The site on this MarR-family DNA-binding transcriptional regulator from Bacillota poses a problem of mixed chemistry. Aliphatic side chains and exposed loops lie among lysines, arginines and acidic residues, so a minibinder must cover nonpolar surface while accommodating the charged and polar groups beside it. The effects reported here come from predicted structures and computed outcomes, not measurements, and may not hold for real binding.

Target sequence: MKADNTISKISRIKEYTNKLIVEELINRGYNGLAPSHGDIIAALLKKGEMTKTEISNSICRDRSTVTVLVRKLNELGYLSTRTNEEDSRYSMVFLTEKGKELKEDFIEISEKLYSIQYIGMTEEQIKSFKDGLEMVYDNFKKNNL

Starting binder sequence: NNEEAEREFDRRIRELEEEMERNAEEFFREYIRKRAEATSPEDEEALSEMLEEYAAMMDGFEFAYDLIVAEYKAAQ

Modelled complex:
């Protein structure tokens, strides 16, 4: 068996980032948000209005999962939807004023993560890493994983 | 039938969300209290361990969302 700890490292990185994100959210007074709720809010802060399909692709989660997460965030008052009565697949999701107020906190959390994540890497190295990660992700997704 | 399957799916999601909210409220209350009382390196390490356990629980809730969705889709 070849020694390759890439997947183990990815798993550990996920754990480290989750701990940091949870700590930052708690310290800023945000209670009860799952990491995926945060991912949706961050995507909307960056892109504005999005369909649920666009959110699904952005956060790498099943569209049905996105539907229930969006419903919860709507109930919490962070986002709302603008209905397309002819085809609900094209309903737009957008942040409320309460949701938009998270912008500075989310920028600060993102900057804290960035201050650690890419230390010592050139822009070319960062791009190569992101491109490679995307390919690995696609390989697993295409193999029905 | 599809309506019954959809109601069961919604029920399981709501149960999961309620459990997540209860655990989050309990954790938030305990963590803030212990953080305010923390004075030693041992106290800081205990807080770090609390955060690790809570983050792992949140990962469990993320997995449970995906599992409930997958089971619902398989029943279609």
């Amino acid at each position: 068996m070849k020694a390759d700890n890439t997947i183990s490292k990815i798993s550990r990185i996920k754990e480290y980032t989750n701990k940091l994100i949870v700590e930052e959210l708690i310290n800023r007074g945000y209670n009860g948000l799952a990491p995926s709720h945060g991912d949706i809010i961050a995507a909307l802060l960056k892109k504005g209005e999005m369909t649920k399909t666009e959110i699904s692709n952005s956060i790498c989660r099943d569209r049905s999962t996105v539907t229930v997460l969006v419903r919860k965030l709507n109930e919490l008052g962070y986002l709302s939807t603008r209905t397309n009565e002819e085809d609900s697949r094209y309903s737009m999701v957008f942040l409320t004023e309460k949701g938009k107020e998270l912008k500075e906190d989310f920028i600060e959390i993102s900057e804290k993560l960035y201050s650690i994540q890419y230390i010592g890497m050139t822009e070319e190295q960062i791009k190569s890493f992101k491109d490679g990660l995307e390919m690995v992700y696609d390989n697993f997704k295409k193999n029905n994983l | 039938n599809n309506e019954e399957a959809e109601r069961e799916f919604d029920r399981r999601i709501r149960e999961l969300e309620e459990e997540m909210e209860r655990n989050a409220e309990e954790f938030f209350r305990e963590y803030i209290r212990k953080r305010a009382e923390a004075t030693s390196p041992e106290d800081e390490e205990a807080l770090s361990e609390m955060l690790e356990e809570y983050a792992a629980m949140m990962d469990g809730f993320e997995f449970a969302y995906d599992l409930i969705v997958a089971e619902y889709k398989a029943a279609q």

The 76-residue binder presents two helices. Helix 1 runs past target Val68, Arg71 and Lys72 toward Ile26, and helix 2 returns from target Lys19 past Pro35 and Ser36 to Arg61 and Thr65. Each step mutates the template, meaning the best design so far, and is compared with it. All mutations are in the binder.

## Step 1

The combination p.Ala24Leu + p.Glu52Asp + p.Glu62Leu is predicted to be strongly deleterious, leaving no reliable binding pose. In the template, binder Glu62 hydrogen-bonds to target Ser36 and forms a salt bridge with target Arg61, neither of which a leucine side chain can do. That loss is a plausible cause, although the variant also shortens Glu52, which pairs with target Lys19, and enlarges Ala24 beside target Asn31 and Gly32.

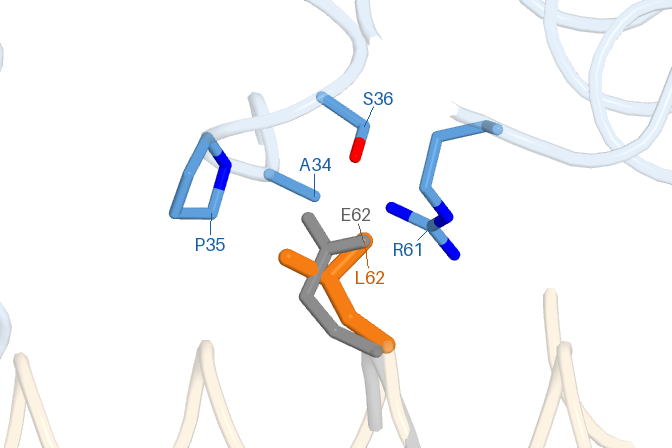
Close-up of p.Glu62Leu laid onto the template's pose, with the old side chain gray, the new one orange and target Ala34, Pro35, Ser36 and Arg61 blue. Only one of the repeated predictions is pictured each time, with dashes for its possible hydrogen bonds; the text follows the consensus of the predictions, so the two can differ.

## Step 2

A strongly deleterious effect is predicted for p.Asp10Thr + p.Ile13Trp + p.Tyr31Met. The complex becomes uncertain, so only the former contacts in helix 1 offer clues. Threonine cannot replace the Asp10 salt bridge to target Arg71, tryptophan may be too bulky where Ile13 meets target Val68, and methionine removes the ring resting on target Ile26.

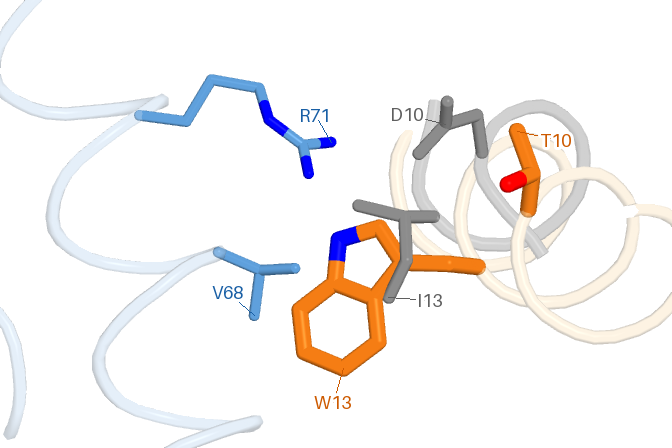
Mutations p.Ile13Trp and p.Asp10Thr with target Val68 and Arg71.

## Step 3

The pair p.Arg14Tyr + p.Asp59Thr is predicted to be neutral, and the template stays. Binder Tyr14 makes no steady contact, giving up both a salt bridge to target Glu75 and a like-charge approach to target Arg71, losses that may offset each other. In helix 2, Thr59 preserves the hydrogen bond to target Asn18, suggesting that this contact needs no charge.

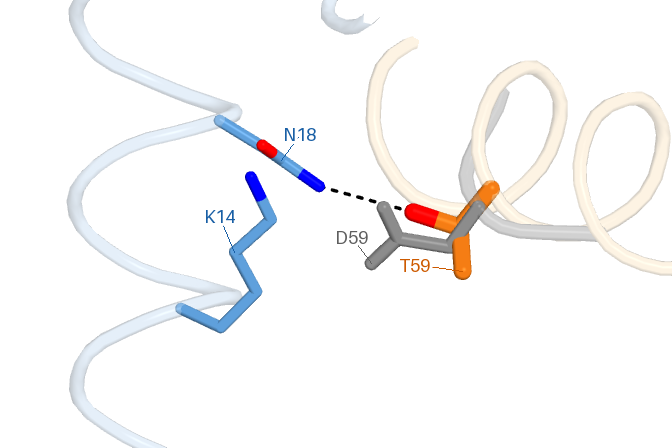
Mutation p.Asp59Thr with target Lys14 and Asn18.

## Step 4

Together, p.Arg14Ile + p.Tyr54Met + p.Asp66Asn are predicted to be strongly deleterious, and the binder cannot be placed with confidence. Since step 3 tolerates the loss of Arg14, suspicion falls more on helix 2. There, methionine replaces the ring lying against target Val22, and Asn66 lacks the charge that pairs Asp66 with target Arg61, though it could still hydrogen-bond to target Thr65.

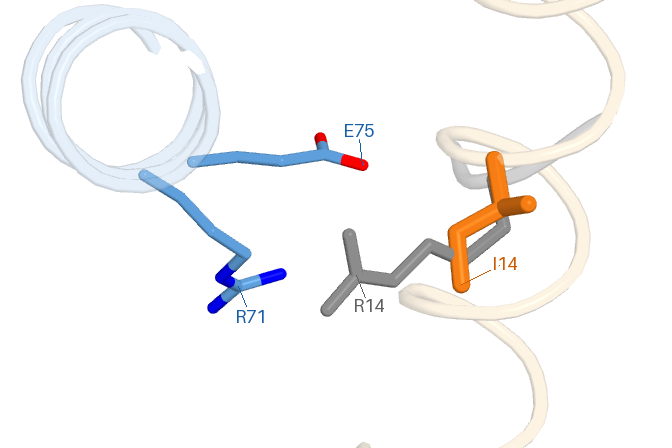
Mutation p.Arg14Ile with target Arg71 and Glu75.

## Step 5

The double mutation p.Ala24Ser + p.Glu62Asp is predicted to be beneficial and becomes the template. Binder Asp62 retains glutamate's interactions: packing against target Pro35 and Ser36, hydrogen bonds to the Ser36 side chain and backbone, and both a backbone hydrogen bond and a salt bridge with target Arg61. Ser24, like alanine, only grazes target Asn31 and Gly32.

Elsewhere, binder Met20 reaches target His37, Phe28 reaches target Gly29, and Met58 reaches target Leu33. The shorter acid may let the helices settle closer, but the contributions of the two mutations cannot be separated.

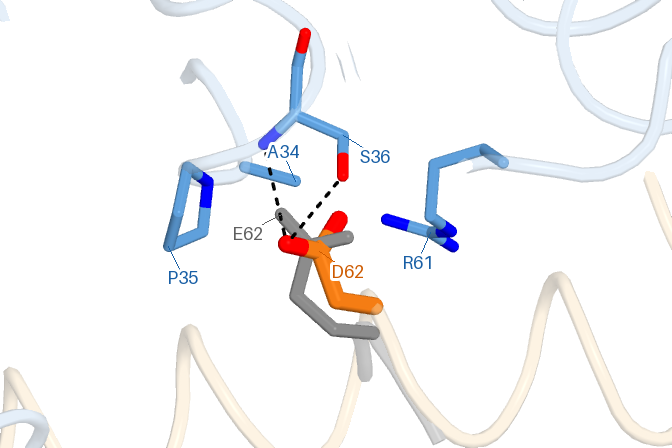
Mutation p.Glu62Asp with target Ala34, Pro35, Ser36 and Arg61.

## Step 6

For p.Arg35Lys + p.Asp59Asn the predicted effect is neutral, so neither is carried forward. Near the end of helix 1, Lys35 only brushes target Asn27, to which arginine donates a hydrogen bond. Binder Asn59 maintains the bond to target Asn18, again suggesting that a small, uncharged polar group suffices.

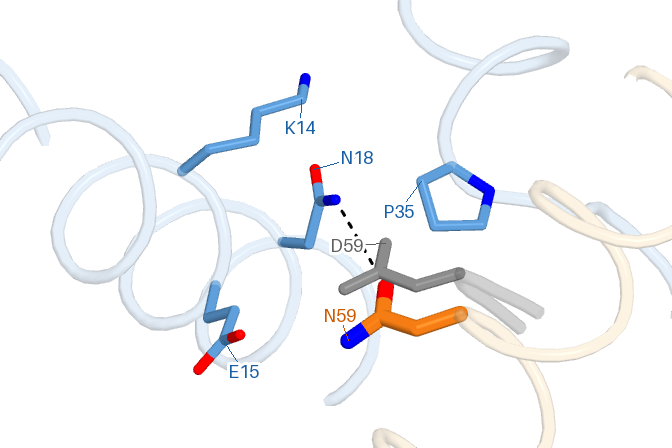
Mutation p.Asp59Asn with target Lys14, Glu15, Asn18 and Pro35.

## Step 7

Introducing p.Glu21Gln + p.Ala56Asp + p.Asp62Pro is predicted to be strongly deleterious, with no dependable pose. In this template, binder Glu21 has only a marginal contact with target Lys72, and Ala56 has no steady partner. Pro62 is the likeliest cause, since it removes the carboxylate serving target Ser36 and Arg61 and may distort helix 2.

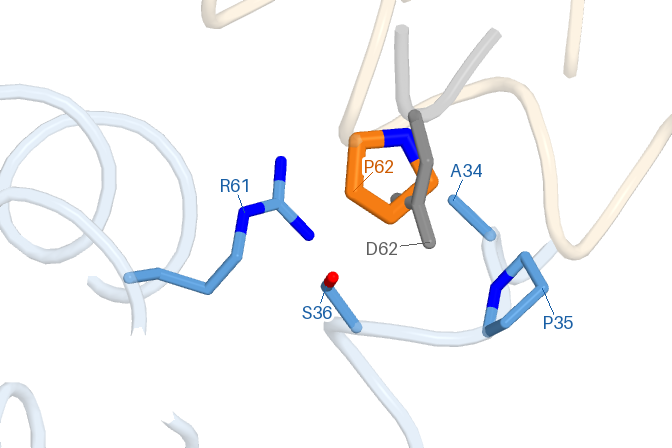
Mutation p.Asp62Pro laid onto the template's pose, with target Ala34, Pro35, Ser36 and Arg61.

## Step 8

The variant p.Phe27Trp + p.Ser48Val + p.Asp62Gln is predicted to be strongly deleterious. Binder Trp27 still covers target Ile26, but Val48 loses serine's hydrogen bond to target Lys19, and Gln62 only skims target Ala34, Ser36 and Arg61.

Binder Met20 and Tyr65 also part from target His37, and Met58 from target Leu33. New contacts, from Arg14 to target Arg71 and from Tyr54 to the target Gly32 backbone, apparently do not compensate. Because glutamate of similar length holds the network at position 62, the missing charge probably matters.

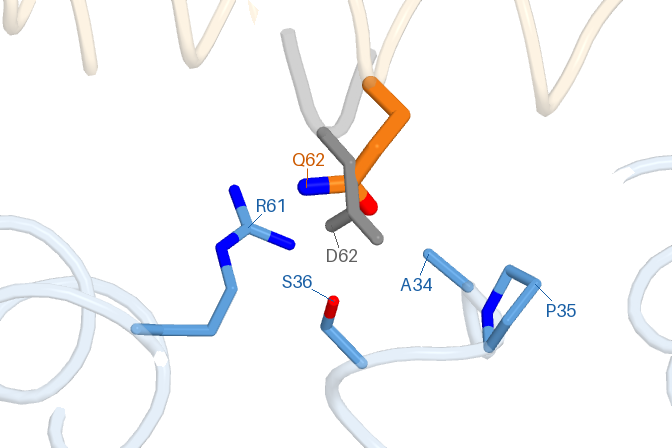
Mutation p.Asp62Gln with target Ala34, Pro35, Ser36 and Arg61.

## Step 9

With p.Ala55Asn + p.Met58Ile, the prediction is strongly deleterious and the binder's position is unresolved. Both residues lie in mid-helix 2, Ala55 against target Asn18 and Met58 against target Leu33 and Pro35. Asparagine may crowd the first contact, while the shorter, β-branched isoleucine may fit the second less well than flexible methionine.

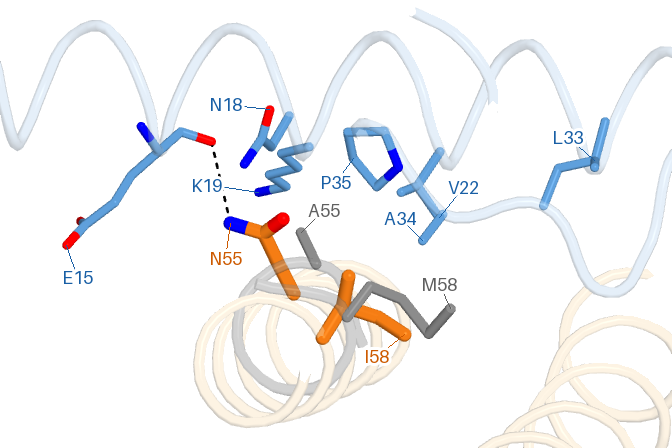
Mutations p.Met58Ile and p.Ala55Asn with target residues including Asn18, Leu33, Ala34 and Pro35.

## Step 10

The set p.Phe9Val + p.Asp62Asn + p.Asp66Val is predicted to be strongly deleterious, yielding no credible arrangement of the complex. It removes both binder carboxylates that pair with target Arg61, along with the side chain that hydrogen-bonds to target Thr65. Shrinking Phe9, which lies against target Val68, may add to the damage.

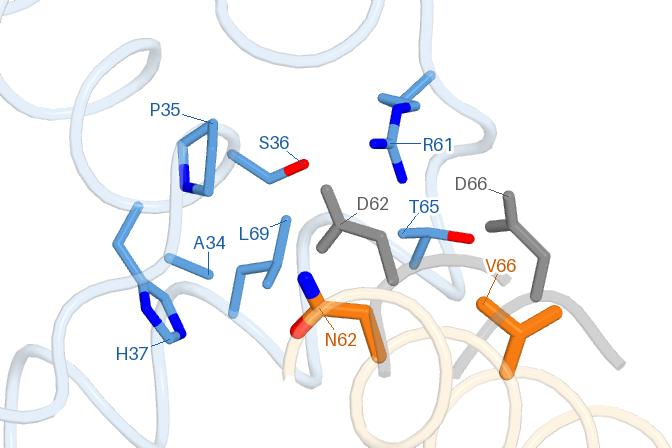
Mutations p.Asp62Asn and p.Asp66Val with target residues including Ser36, Arg61 and Thr65.

## Step 11

Combining p.Glu52Gln + p.Ala55Gln + p.Asp62Asn is predicted to be strongly deleterious, and no trustworthy pose emerges. Binder Asn62 has aspartate's shape without its attraction to target Arg61, and this time Asp66 remains. However, the variant also removes a charge beside target Lys19 and enlarges Ala55 against target Asn18, so position 62 cannot take sole blame.

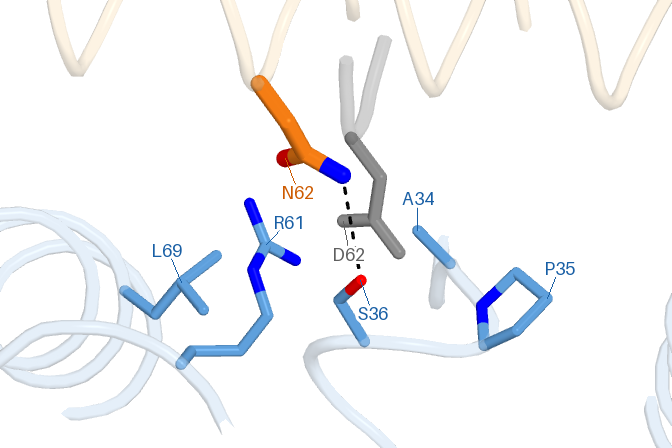
Mutation p.Asp62Asn with target residues including Pro35, Ser36 and Arg61.

## Step 12

The mutations p.Tyr31Leu + p.Tyr54Phe + p.Ala56Gly are predicted to be strongly deleterious. Binder Leu31 loses the contact with target Ile26, and Phe54 that with target Val22. Gly56, like alanine, has no steady partner, but may loosen helix 2. The distant salt bridges from binder Asp10 and Arg14 to target Arg71 and Glu75 also disappear, suggesting that the whole binder shifts.

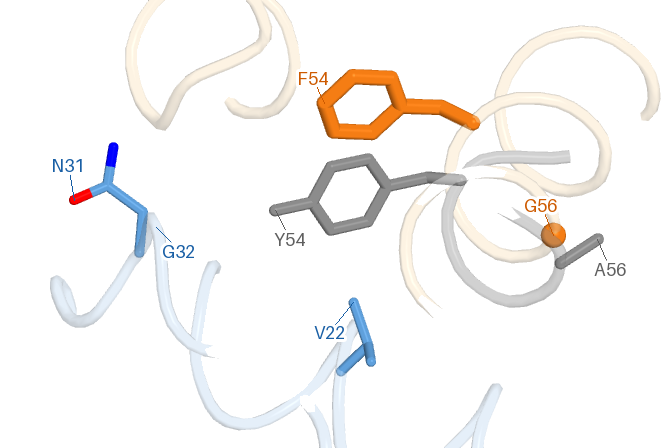
Mutations p.Tyr54Phe and p.Ala56Gly with target Val22, Asn31 and Gly32.

## Step 13

A deleterious effect is predicted for p.Asp10Phe + p.Arg14Met + p.Lys73Trp. Binder Phe10 and Met14 find no steady partners, forfeiting the salt bridges to target Arg71 and Glu75. Trp73 trades a salt bridge with target Asp62 for packing and a hydrogen bond at target Ser64. Although binder Tyr54 gains target Ile26 and Ala55 gains target Val22, the extra packing seems a poor exchange for the peripheral charge pairs.

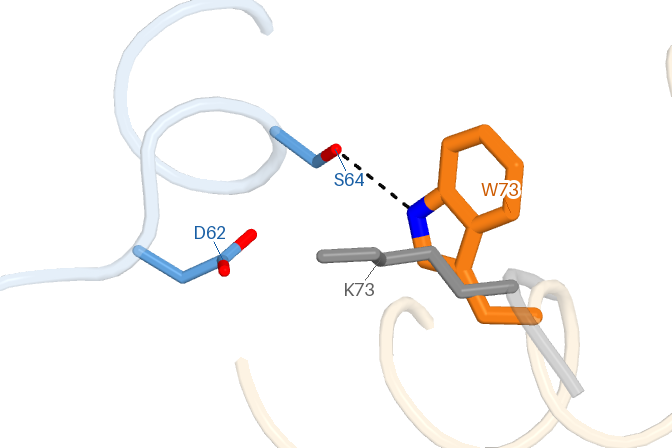
Mutation p.Lys73Trp with target Asp62 and Ser64.

## Step 14

The pair p.Ile13Met + p.Val69Glu is predicted to be deleterious. Binder Met13 keeps the contact with target Val68. Glu69 replaces valine's packing on target Ser64 and Thr65 with a hydrogen bond to Thr65, but brings its charge close to target Asp62.

That repulsion may disturb helix 2, where binder Tyr65 leaves target Val68 and Asp66 loses its bond to target Thr65. These losses come despite new contacts from binder Phe9 to target Ser64 and from Tyr54 to the target Gly32 backbone.

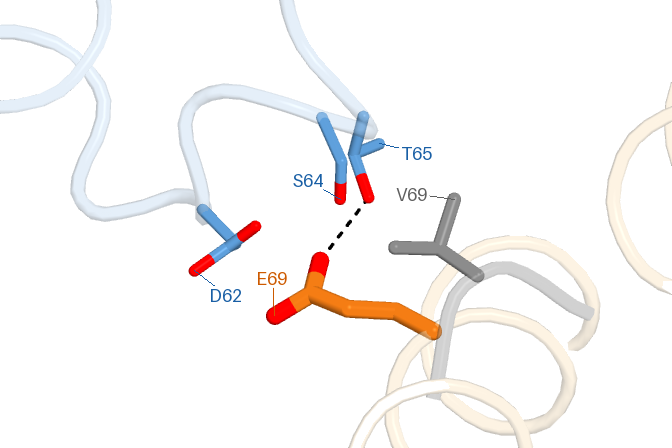
Mutation p.Val69Glu with target Asp62, Ser64 and Thr65.

## Step 15

For p.Ile13Lys + p.Glu17His + p.Lys73Glu the prediction is strongly deleterious, with no well-defined binding mode. Electrostatics offers a possible explanation. Binder Lys13 puts a charge where isoleucine covers target Val68, His17 removes an acid beside target Lys72, and Glu73 would turn the attraction to target Asp62 into repulsion.

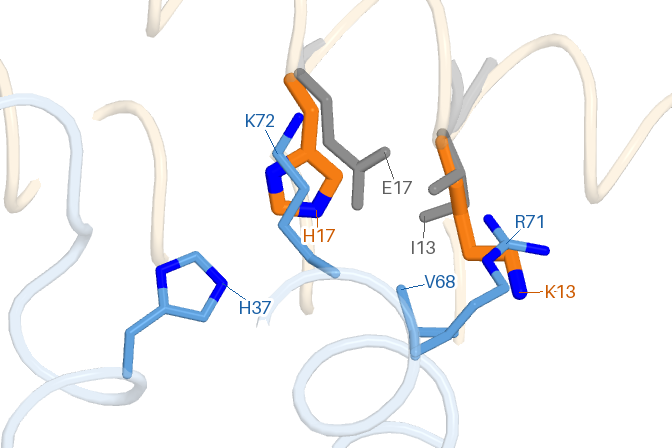
Mutations p.Glu17His and p.Ile13Lys laid onto the template's pose, with target His37, Val68, Arg71 and Lys72.

## Step 16

The combination p.Leu16Asn + p.Phe28Ser + p.Arg35Lys is predicted to be beneficial and becomes the template. Binder Ser28 still touches target Ile26 but gives up phenylalanine's contacts with target Gly29 and Asn31. Lys35 forms a salt bridge with target Glu23 in place of arginine's hydrogen bond to target Asn27. Position 16 has no steady contact before or after, so contacts cannot explain its role.

Nearby, binder Ser24 now hydrogen-bonds to the target Gly32 backbone, and Tyr31 to target Glu23. Binder Met20 moves from target His37 to Leu33, which Met58 releases. Removing the bulky ring may let helix 1 reseat, since Lys35 makes no such salt bridge in step 6, but no mutation here is tested alone.

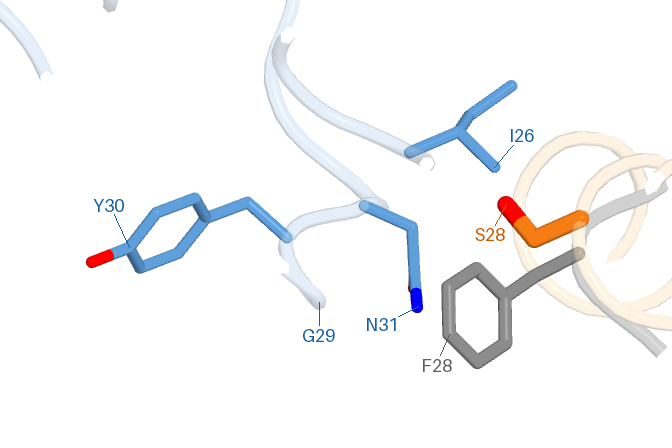
Mutation p.Phe28Ser with target Ile26, Gly29, Tyr30 and Asn31.

## Resulting design and site preferences

The best design overall carries p.Leu16Asn + p.Ala24Ser + p.Phe28Ser + p.Arg35Lys + p.Glu62Asp. Its modelled interface is confident, and the mutations together are predicted to be strongly beneficial relative to the start.

Final binder sequence: NNEEAEREFDRRIRENEEEMERNSEEFSREYIRKKAEATSPEDEEALSEMLEEYAAMMDGFDFAYDLIVAEYKAAQ

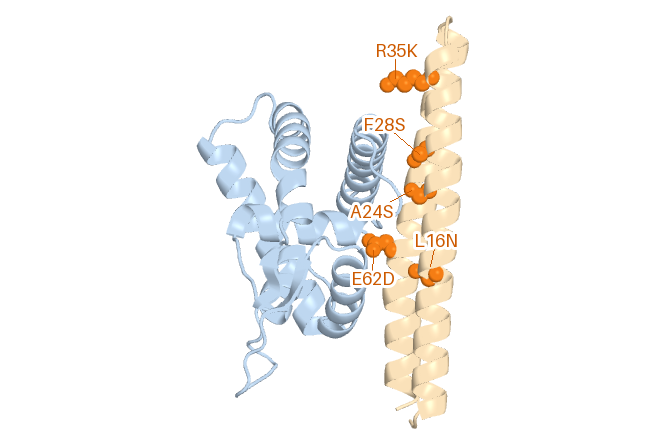
The whole final complex, with the target pale blue, the binder pale orange and side chains that differ from the start as orange spheres.

The predictions favor an acid at binder position 62, aspartate in the best design, to engage target Ser36 and Arg61, supported by Asp66. Every variant with an uncharged residue at 62 is predicted to be strongly deleterious, although each carries other mutations. Complementary charges line the interface: binder Asp10, Glu21, Lys35, Glu52 and Lys73 pair with target Arg71, Lys72, Glu23, Lys19 and Asp62, respectively.

The favored packing places binder Phe9, Ile13 and Tyr65 on target Val68, Phe27 and Tyr54 around target Ile26 and Val22, and Met20 and Met58 along target Leu33 to Pro35. Small residues appear to suit binder positions 24, 28 and 55, and Tyr31 offers a hydroxyl to target Glu23. Position 59 accepts several small hydrogen-bonding side chains, and Arg14 seems dispensable. The predictions argue against neutralizing the acids at target Arg61, placing acids near target Asp62, enlarging Ala55, or stripping the tyrosines at binder positions 31 and 54.